Researcher: The target is a GNAT family N-acetyltransferase: MAENLQIRLADPKEADRLAEIEAICFPPAEAASHEDVVNRMGAFPENFVVAVKNDQIVGFINGGTTDKPVLPDEFYHDITLHKKDGEIQTVFGLNVIPEYRHQGIAGELVEYFKNLAKERGKKALILTCKEHMIPFYESHGLKKLGVADSCHGGATWYDMQIWF

The starting design is an 82-residue minibinder: ESLARAIYGLLGRIQDVRSPEEVRRLAREAKDELRRKFPPSDEAREWFRILLRMLKRYAKSQGLLSPELSAEIDRVQREFEQ

Predicted complex (target, then binder):
């Protein structure tokens, strides 16, 4: 790309940088802790995809995998619930630091992650998002199922899914 | 074909329904297909419950779910669970 953007799998050594980005991008009540990010990276590094621009990581997308198309709150915090061979790809977070927003980077991350899930034989990709993000995910092919049972940080969340 | 694989196929069809009739048809076809292919089991009942819950949620989000259709889907679920 002429914009000098690279999308690739994360290197496990990058875990601290990803935790920094998580803390920048989400309010404390919603952000995964530094420990959660490091533990996820240690447990399933293959599910972390980063955006690199101007030789720095400026965003990432990550998730776990599971058998059922549901995303209970404990899945975000308990890495033992991750099933490596699960048929359903989830998204825990999609992050782009403020200085690099509105440049199409989040869309590139989502498309890369969808394609990776398809290449790995997953049946679906699922996530929850805030209401204002619904049009973004719909533009990438996800369908709205409605208000999620989750209440992370006291916010209202919406379940979004795409089946391949 | 395993139960899980059949269920994933049916779940994938949910996003394609466009009318209340298609919602109804999918619920009935899913019941008939799973009964034909697999013996009754707690696992099959749990997966079918998940399938029909997601079908109702999607249908509602698309403006396709009436109280009457919701009751029909609940009836299909009870028929499967007996």
């Amino acid at each position: 790309m002429a914009e000098n953007l690279q999308i690739r799998l994360a290197d496990p050594k990058e875990a601290d940088r990803l935790a920094e980005i998580e803390a920048i991008c989400f309010p404390p009540a919603e952000a995964a802790s530094h420990e959660d990010v490091v533990n996820r990276m240690g447990a399933f590094p293959e599910n972390f995809v980063v955006a690199v621009k101007n030789d720095q990581i400026v965003g990432f997308i990550n998730g776990g995998t599971t058998d059922k198309p549901v995303l209970p709150d404990e899945f975000y915090h308990d890495i033992t619930l991750h099933k490596k061979d699960g048929e359903i790809q989830t998204v825990f977070g999609l992050n782009v630091i403020p200085e690099y927003r509105h440049q199409g980077i989040a869309g590139e991350l989502v498309e890369y992650f969808k394609n990776l899930a398809k290449e790995r034989g997953k049946k679906a990709l699922i996530l929850t998002c805030k209401e204002h993000m619904i049009p973004f995910y719909e533009s990438h092919g996800l369908k709205k199922l409605g208000v999620a049972d989750s209440c992370h940080g006291g916010a209202t969340w919406y379940d979004m899914q795409i089946w391949f | 074909e395993s139960l899980a694989r059949a269920i994933y196929g049916l779940l994938g069809r949910i996003q394609d329904v466009r009318s209340p009739e298609e919602v109804r048809r999918l619920a009935r076809e899913a019941k008939d297909e799973l009964r034909r292919k697999f013996p009754p089991s707690d696992e099959a009942r749990e997966w079918f419950r998940i399938l029909l819950r997601m079908l109702k949620r999607y249908a509602k989000s698309q403006g396709l779910l009436s109280p009457e259709l919701s009751a029909e889907i609940d009836r299909v679920q009870r028929e499967f669970e007996q």

Where do they meet?

Modeller: Binder helices 1 and 3 cover target strand residues E87, I88, K143 to V147, D159 and Q161 to W163, plus loop residues D67 to P69, K123, A148 and D149. All structures and outcomes here are computed predictions, untested by experiment. Each variant is compared with the current lead, the best design so far.

Researcher: Binder M54, in helix 3, rests against target P69 and L145. Is M54S harmful or helpful?

Modeller: Helpful, the predictions suggest, and it becomes the current lead. Serine only grazes target L145, so this spot may prefer a smaller or more polar side chain.

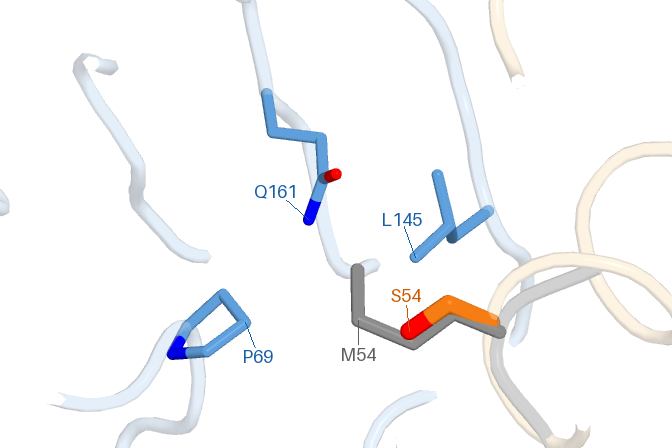
M54S, with the old side chain gray, the new one orange, and target P69, L145 and Q161 blue. Dashes in these pictures mark polar contacts in a single prediction; the text follows the consensus of the predictions, so the two can differ.

Researcher: In helix 1, L11 contacts target P69 and W163; in helix 3, R53 forms a salt bridge with target D149. Is L11A with R53Y expected to increase affinity?

Modeller: No; a large decrease is expected, with no reliable binding pose. Lost hydrophobic contact, lost charge pairing or both could be responsible.

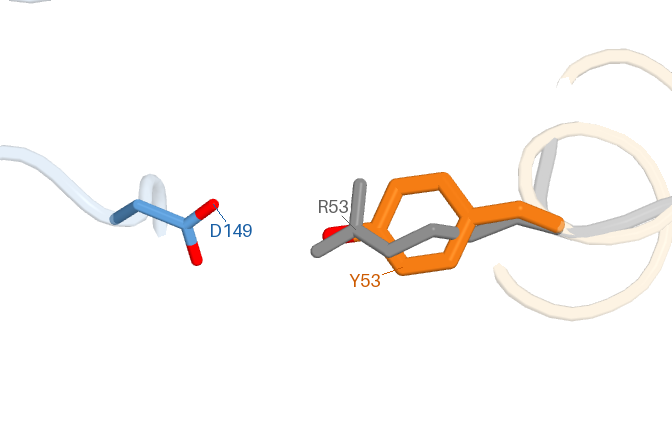
R53Y overlaid on the earlier pose, beside target D149.

Researcher: Is L11F alone, at that same contact with target P69 and W163, harmful or helpful to the complex?

Modeller: Roughly neutral in the model, so leucine stays. Phenylalanine keeps both contacts, and binder W47 gains one with target D67. Extra bulk seems tolerated but unrewarded.

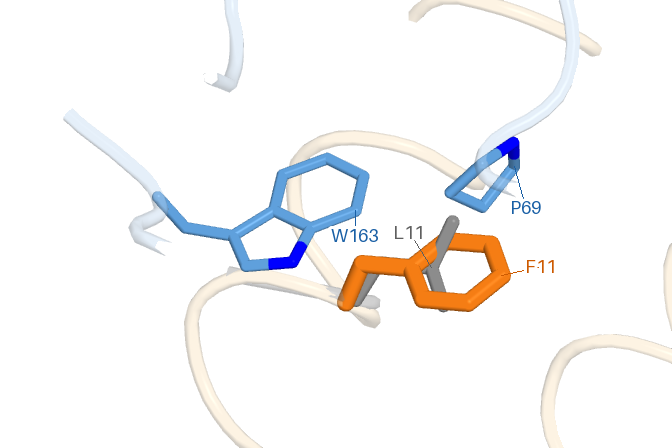
L11F beside target P69 and W163.

Researcher: In helix 3, I50 touches target K68 and P69, and Y58 touches target K143 and L145. Does binding get worse or better with I50E and Y58Q?

Modeller: Much worse, by prediction, and no dependable pose emerges. Both swaps put polar groups where hydrophobic surface was, so either might spoil the packing.

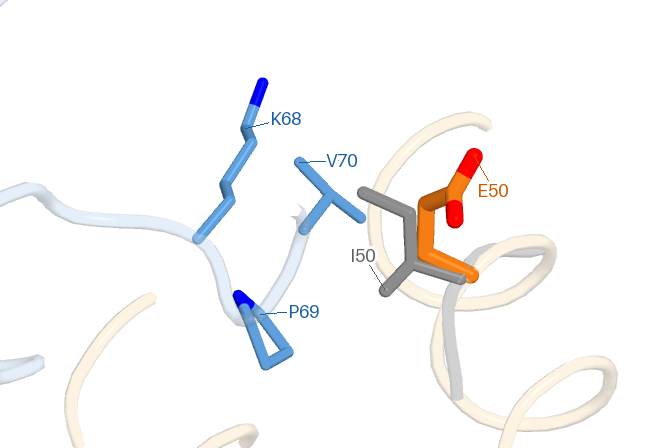
I50E overlaid on the earlier pose, near target K68, P69 and V70.

Researcher: R5, in helix 1, lies near the target's similarly positive K123, while binder L11 meets target P69 and W163. How does R5D with L11V change affinity?

Modeller: It is predicted to lower it sharply, leaving the binder's placement uncertain. Valine is shorter and less suited to helices than leucine, but this pair alone cannot separate that from the charge reversal.

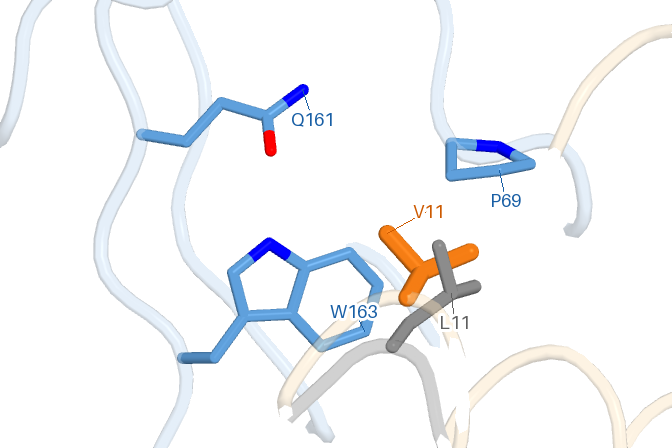
L11V with target P69, Q161 and W163.

Researcher: Q15, in helix 1, lies against target W163 and hydrogen-bonds to its backbone. Does Q15E favour binding or disfavour it?

Modeller: It strongly disfavours predicted binding, with no trustworthy pose. Glutamate is similar in size but its side chain cannot donate a hydrogen bond, which may be what that backbone needs.

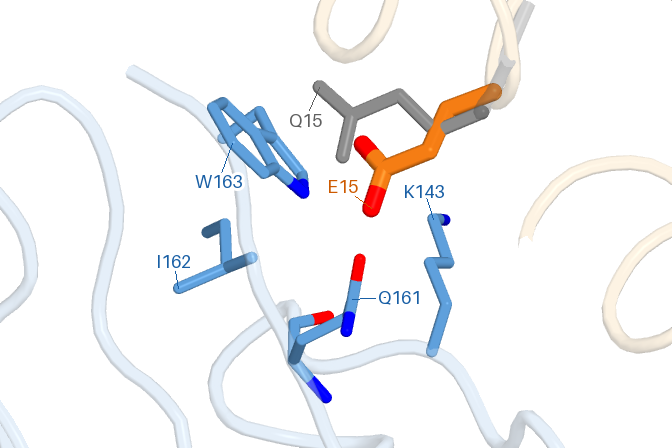
Q15E overlaid on the earlier pose, near target K143 and W163.

Researcher: Y8, in helix 1, hydrogen-bonds to the target's D67 backbone and nestles among D67, E87, I88, K123 and W163. Is Y8R harmful or helpful?

Modeller: Very harmful, apparently: the model finds no convincing complex. A flexible, charged arginine probably cannot fill this niche as the aromatic ring does.

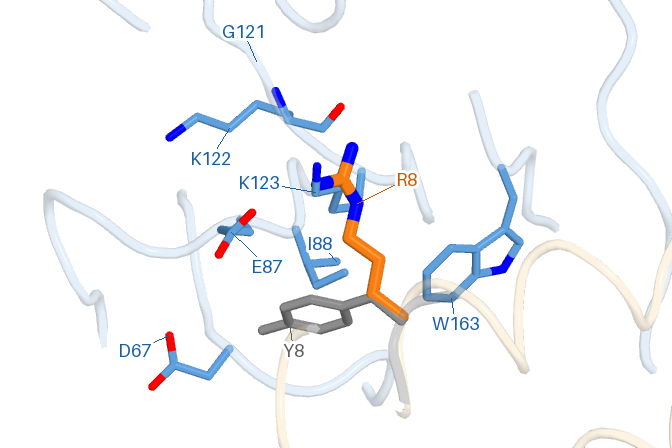
Y8R overlaid on the earlier pose, among target D67, E87, I88, K123 and W163.

Researcher: R57, in helix 3, leans on target L145 and D159, salt-bridges to D159 and hydrogen-bonds to the G146 and V147 backbone. Is R57W expected to increase affinity?

Modeller: No; a steep decrease is expected, and the pose is unresolved. Tryptophan lacks arginine's charge and multiple donors, so it probably cannot sustain that network.

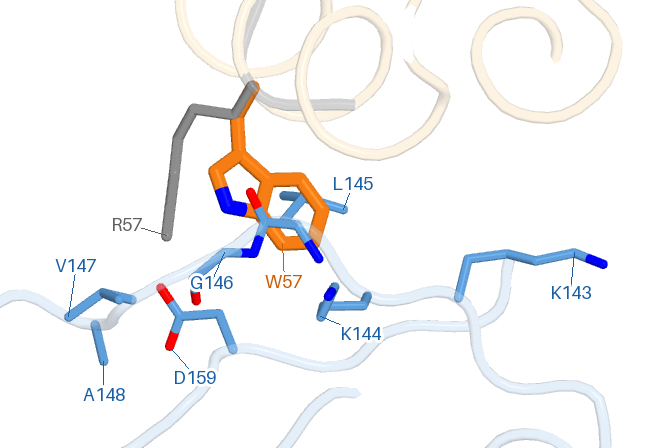
R57W overlaid on the earlier pose, near target L145, G146, V147 and D159.

Researcher: Is R57F, replacing the same network, harmful or helpful to the complex?

Modeller: Severely harmful in the predictions, with no reliable placement. Phenylalanine offers nothing to the target's backbone oxygens or to the charge of D159, a likely cause.

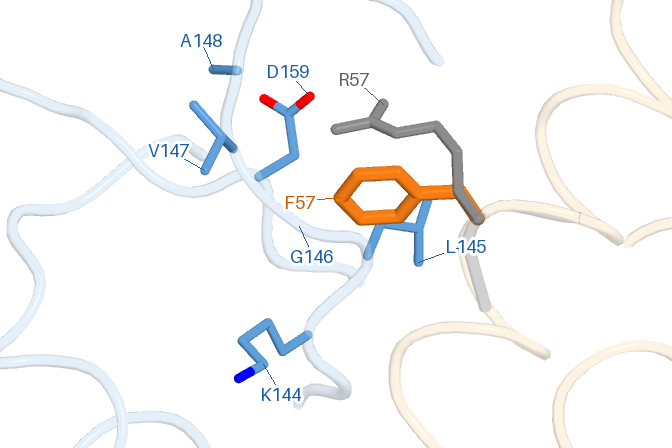
R57F overlaid on the earlier pose, near target G146, V147 and D159.

Researcher: Back to binder R5, near target K123. Does binding get worse or better with R5D alone?

Modeller: Better, the model predicts, and it joins M54S in the current lead. Repulsion from target K123 may be relieved, but aspartate sits near the negative target E87, so contacts don't fully explain the gain. This also implicates L11V in the earlier pair.

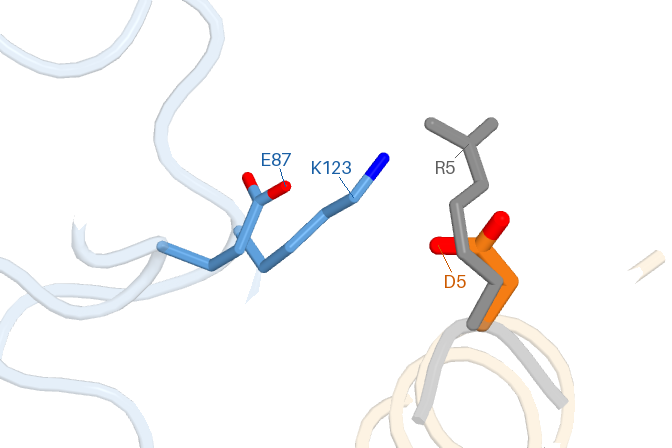
R5D with target E87 and K123.

Researcher: Binder R57 still holds target L145, G146, V147 and D159. How does R57N change affinity?

Modeller: Computed affinity falls a long way. Asparagine keeps only the L145 contact, and binder Q15 loses its packing against target W163. Polarity without arginine's reach and charge seems insufficient.

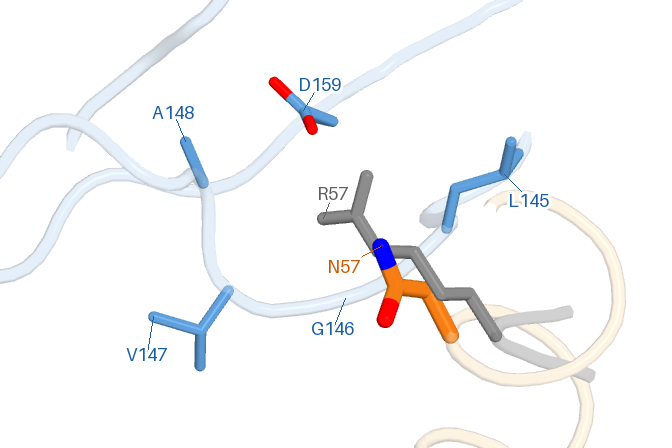
R57N with target L145, G146, V147 and D159.

Researcher: With binder D5 now present, does swapping that arginine through R57F favour binding or disfavour it?

Modeller: Again it heavily disfavours modelled binding, and no pose is dependable. The gain in helix 1 apparently cannot offset the missing arginine.

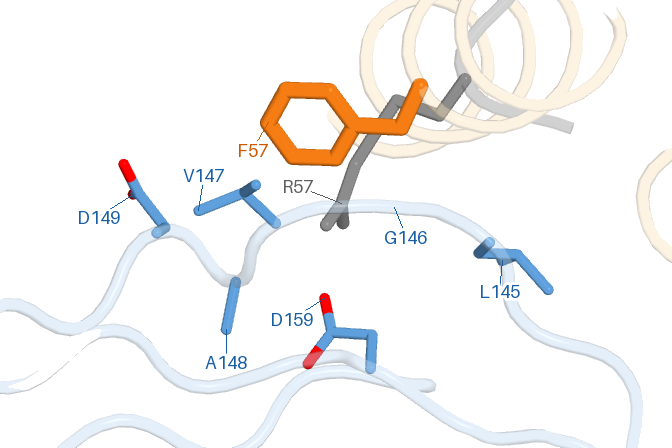
R57F near target L145, D149 and D159.

Researcher: G12, in helix 1, just brushes target W163, while binder R57 ties into the target's backbone and D159. Is G12M with R57A harmful or helpful?

Modeller: Very harmful, by prediction, with no credible pose. Losing arginine could well suffice, given the other swaps there, so methionine's own effect is unknown.

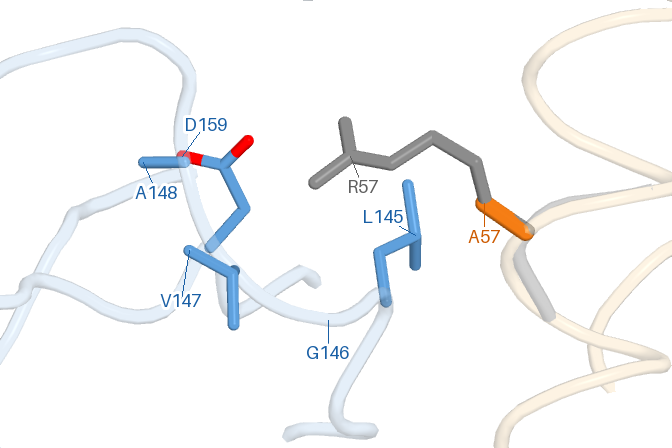
R57A overlaid on the earlier pose, near target L145 and D159.

Researcher: W47, in helix 3, lies against target K68. Is W47Y expected to increase affinity?

Modeller: No; a large drop is expected. Tyrosine retains that contact, and binder E46 and I50 gain contacts with target K68 and V70 respectively, but binder Q15 loses its packing against target W163. The binder may shift, though these contacts hardly explain so large a loss.

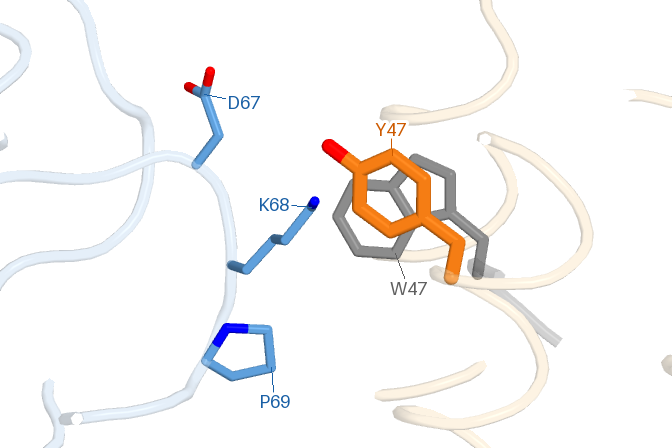
W47Y with target D67, K68 and P69.

Researcher: I7, in helix 1, has no consistent target contact, and binder S54 only skims target L145. Is I7A with S54N harmful or helpful to the complex?

Modeller: Helpful, as modelled, and both enter the current lead. Asparagine hydrogen-bonds to target Q161, plausibly because it reaches further than serine. That may explain the gain, but I7A could also contribute.

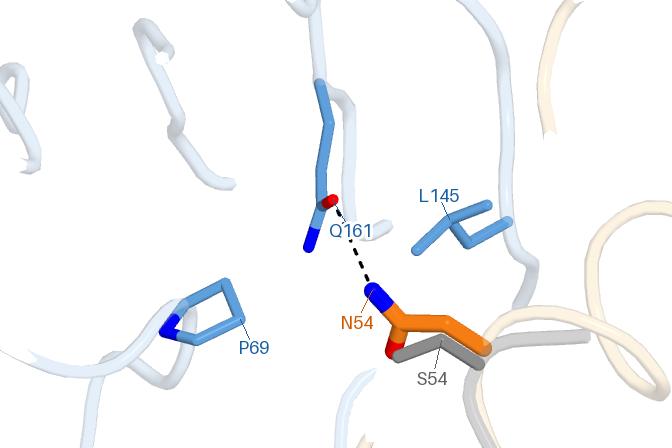
S54N with target P69, L145 and Q161.

Researcher: Binder Y8 bonds to the target's D67 backbone and touches E87, I88, K123 and W163; binder R53 pairs with target D149. Does binding get worse or better with Y8A and R53K?

Modeller: Far worse, the predictions say. Alanine touches only target K123, and lysine scarcely reaches D149. Binder Q15 and S61 lose packing against target W163 and K144 respectively, although binder W47 gains target P69. The emptied niche and the lost salt bridge may both matter.

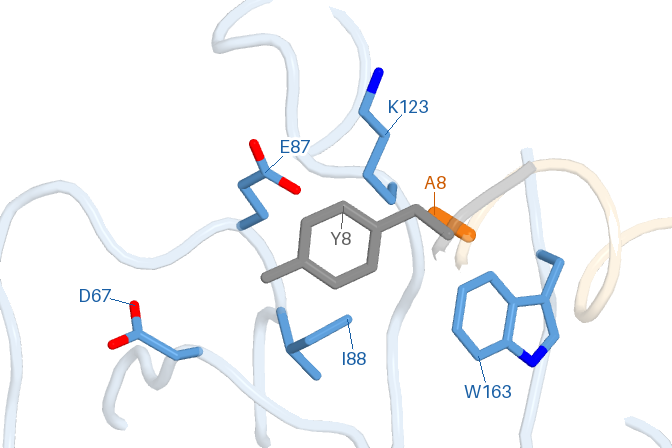
Y8A among target D67, E87, I88, K123 and W163.

Researcher: Binder Y8 fills that niche, and binder I50 meets target K68 and P69. How does Y8G with I50V change affinity?

Modeller: It lowers predicted affinity greatly, leaving no clear pose. Glycine removes the ring and may loosen the helix, while valine shortens a contacting side chain; their effects aren't separated.

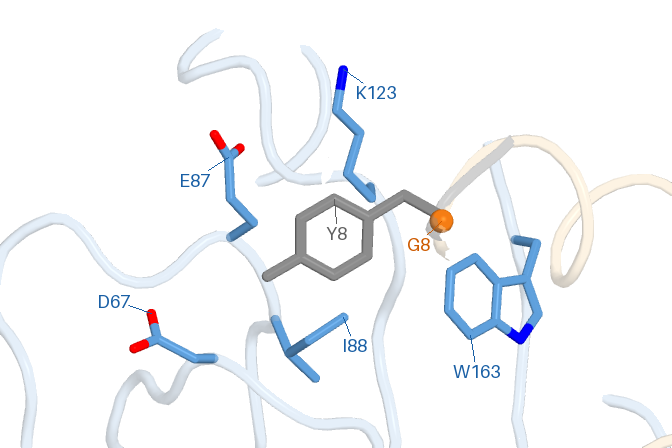
Y8G overlaid on the earlier pose, near target D67, I88 and W163.

Researcher: S61, a helical turn from binder R57 and its bridge to target D159, touches target K144 and hydrogen-bonds to its backbone. Does R57F with S61A favour binding or disfavour it?

Modeller: It is predicted to disfavour it strongly, without a reliable pose. R57F did that alone in earlier leads, so the value of the serine hydroxyl remains open.

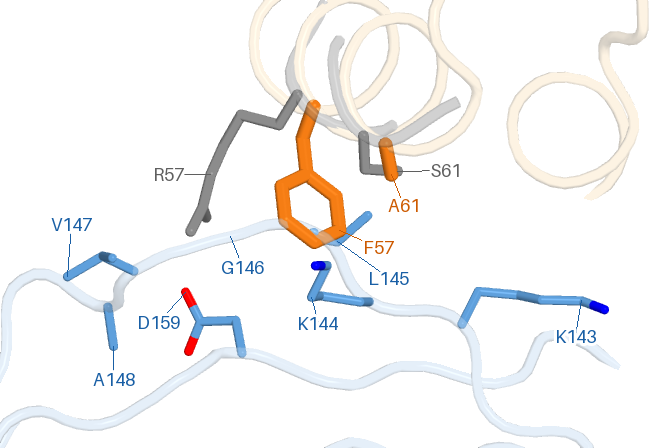
R57F and S61A overlaid on the earlier pose, near target K144, L145 and D159.

Researcher: Which design is best overall?

Modeller: The one carrying R5D, I7A and M54N, reached by way of serine. It is predicted to be far better than the start, with a confidently modelled interface: ESLADAAYGLLGRIQDVRSPEEVRRLAREAKDELRRKFPPSDEAREWFRILLRNLKRYAKSQGLLSPELSAEIDRVQREFEQ

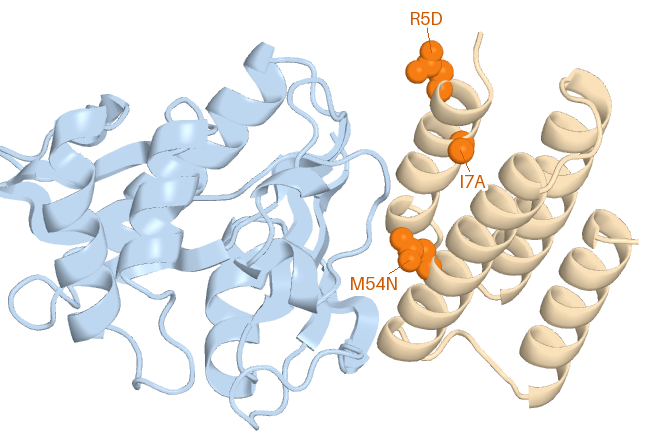
The final complex, with the target pale blue, the binder pale orange and side chains that differ from the start as orange spheres.

Researcher: What does this target want from a binder?

Modeller: In helix 3, the predictions favour arginine at 57, reaching both target D159 and the G146 and V147 backbone. They prefer tryptophan to tyrosine at 47, against target K68, and a small polar residue at 54, where asparagine can bond to target Q161. The best design also keeps packing from binder I50 and Y58, a backbone bond from binder S61, and salt bridges from binder E46 and R53 to target K68 and D149, though none of these positions was varied alone.

In helix 1, they favour tyrosine at 8, bonded to the target's D67 backbone, leucine or phenylalanine at 11 against target P69 and W163, and glutamine at 15 for the W163 backbone. Aspartate is preferred to arginine at 5. They argue against replacing binder R57, removing the ring at 8, shrinking 11 or placing a negative charge at 15.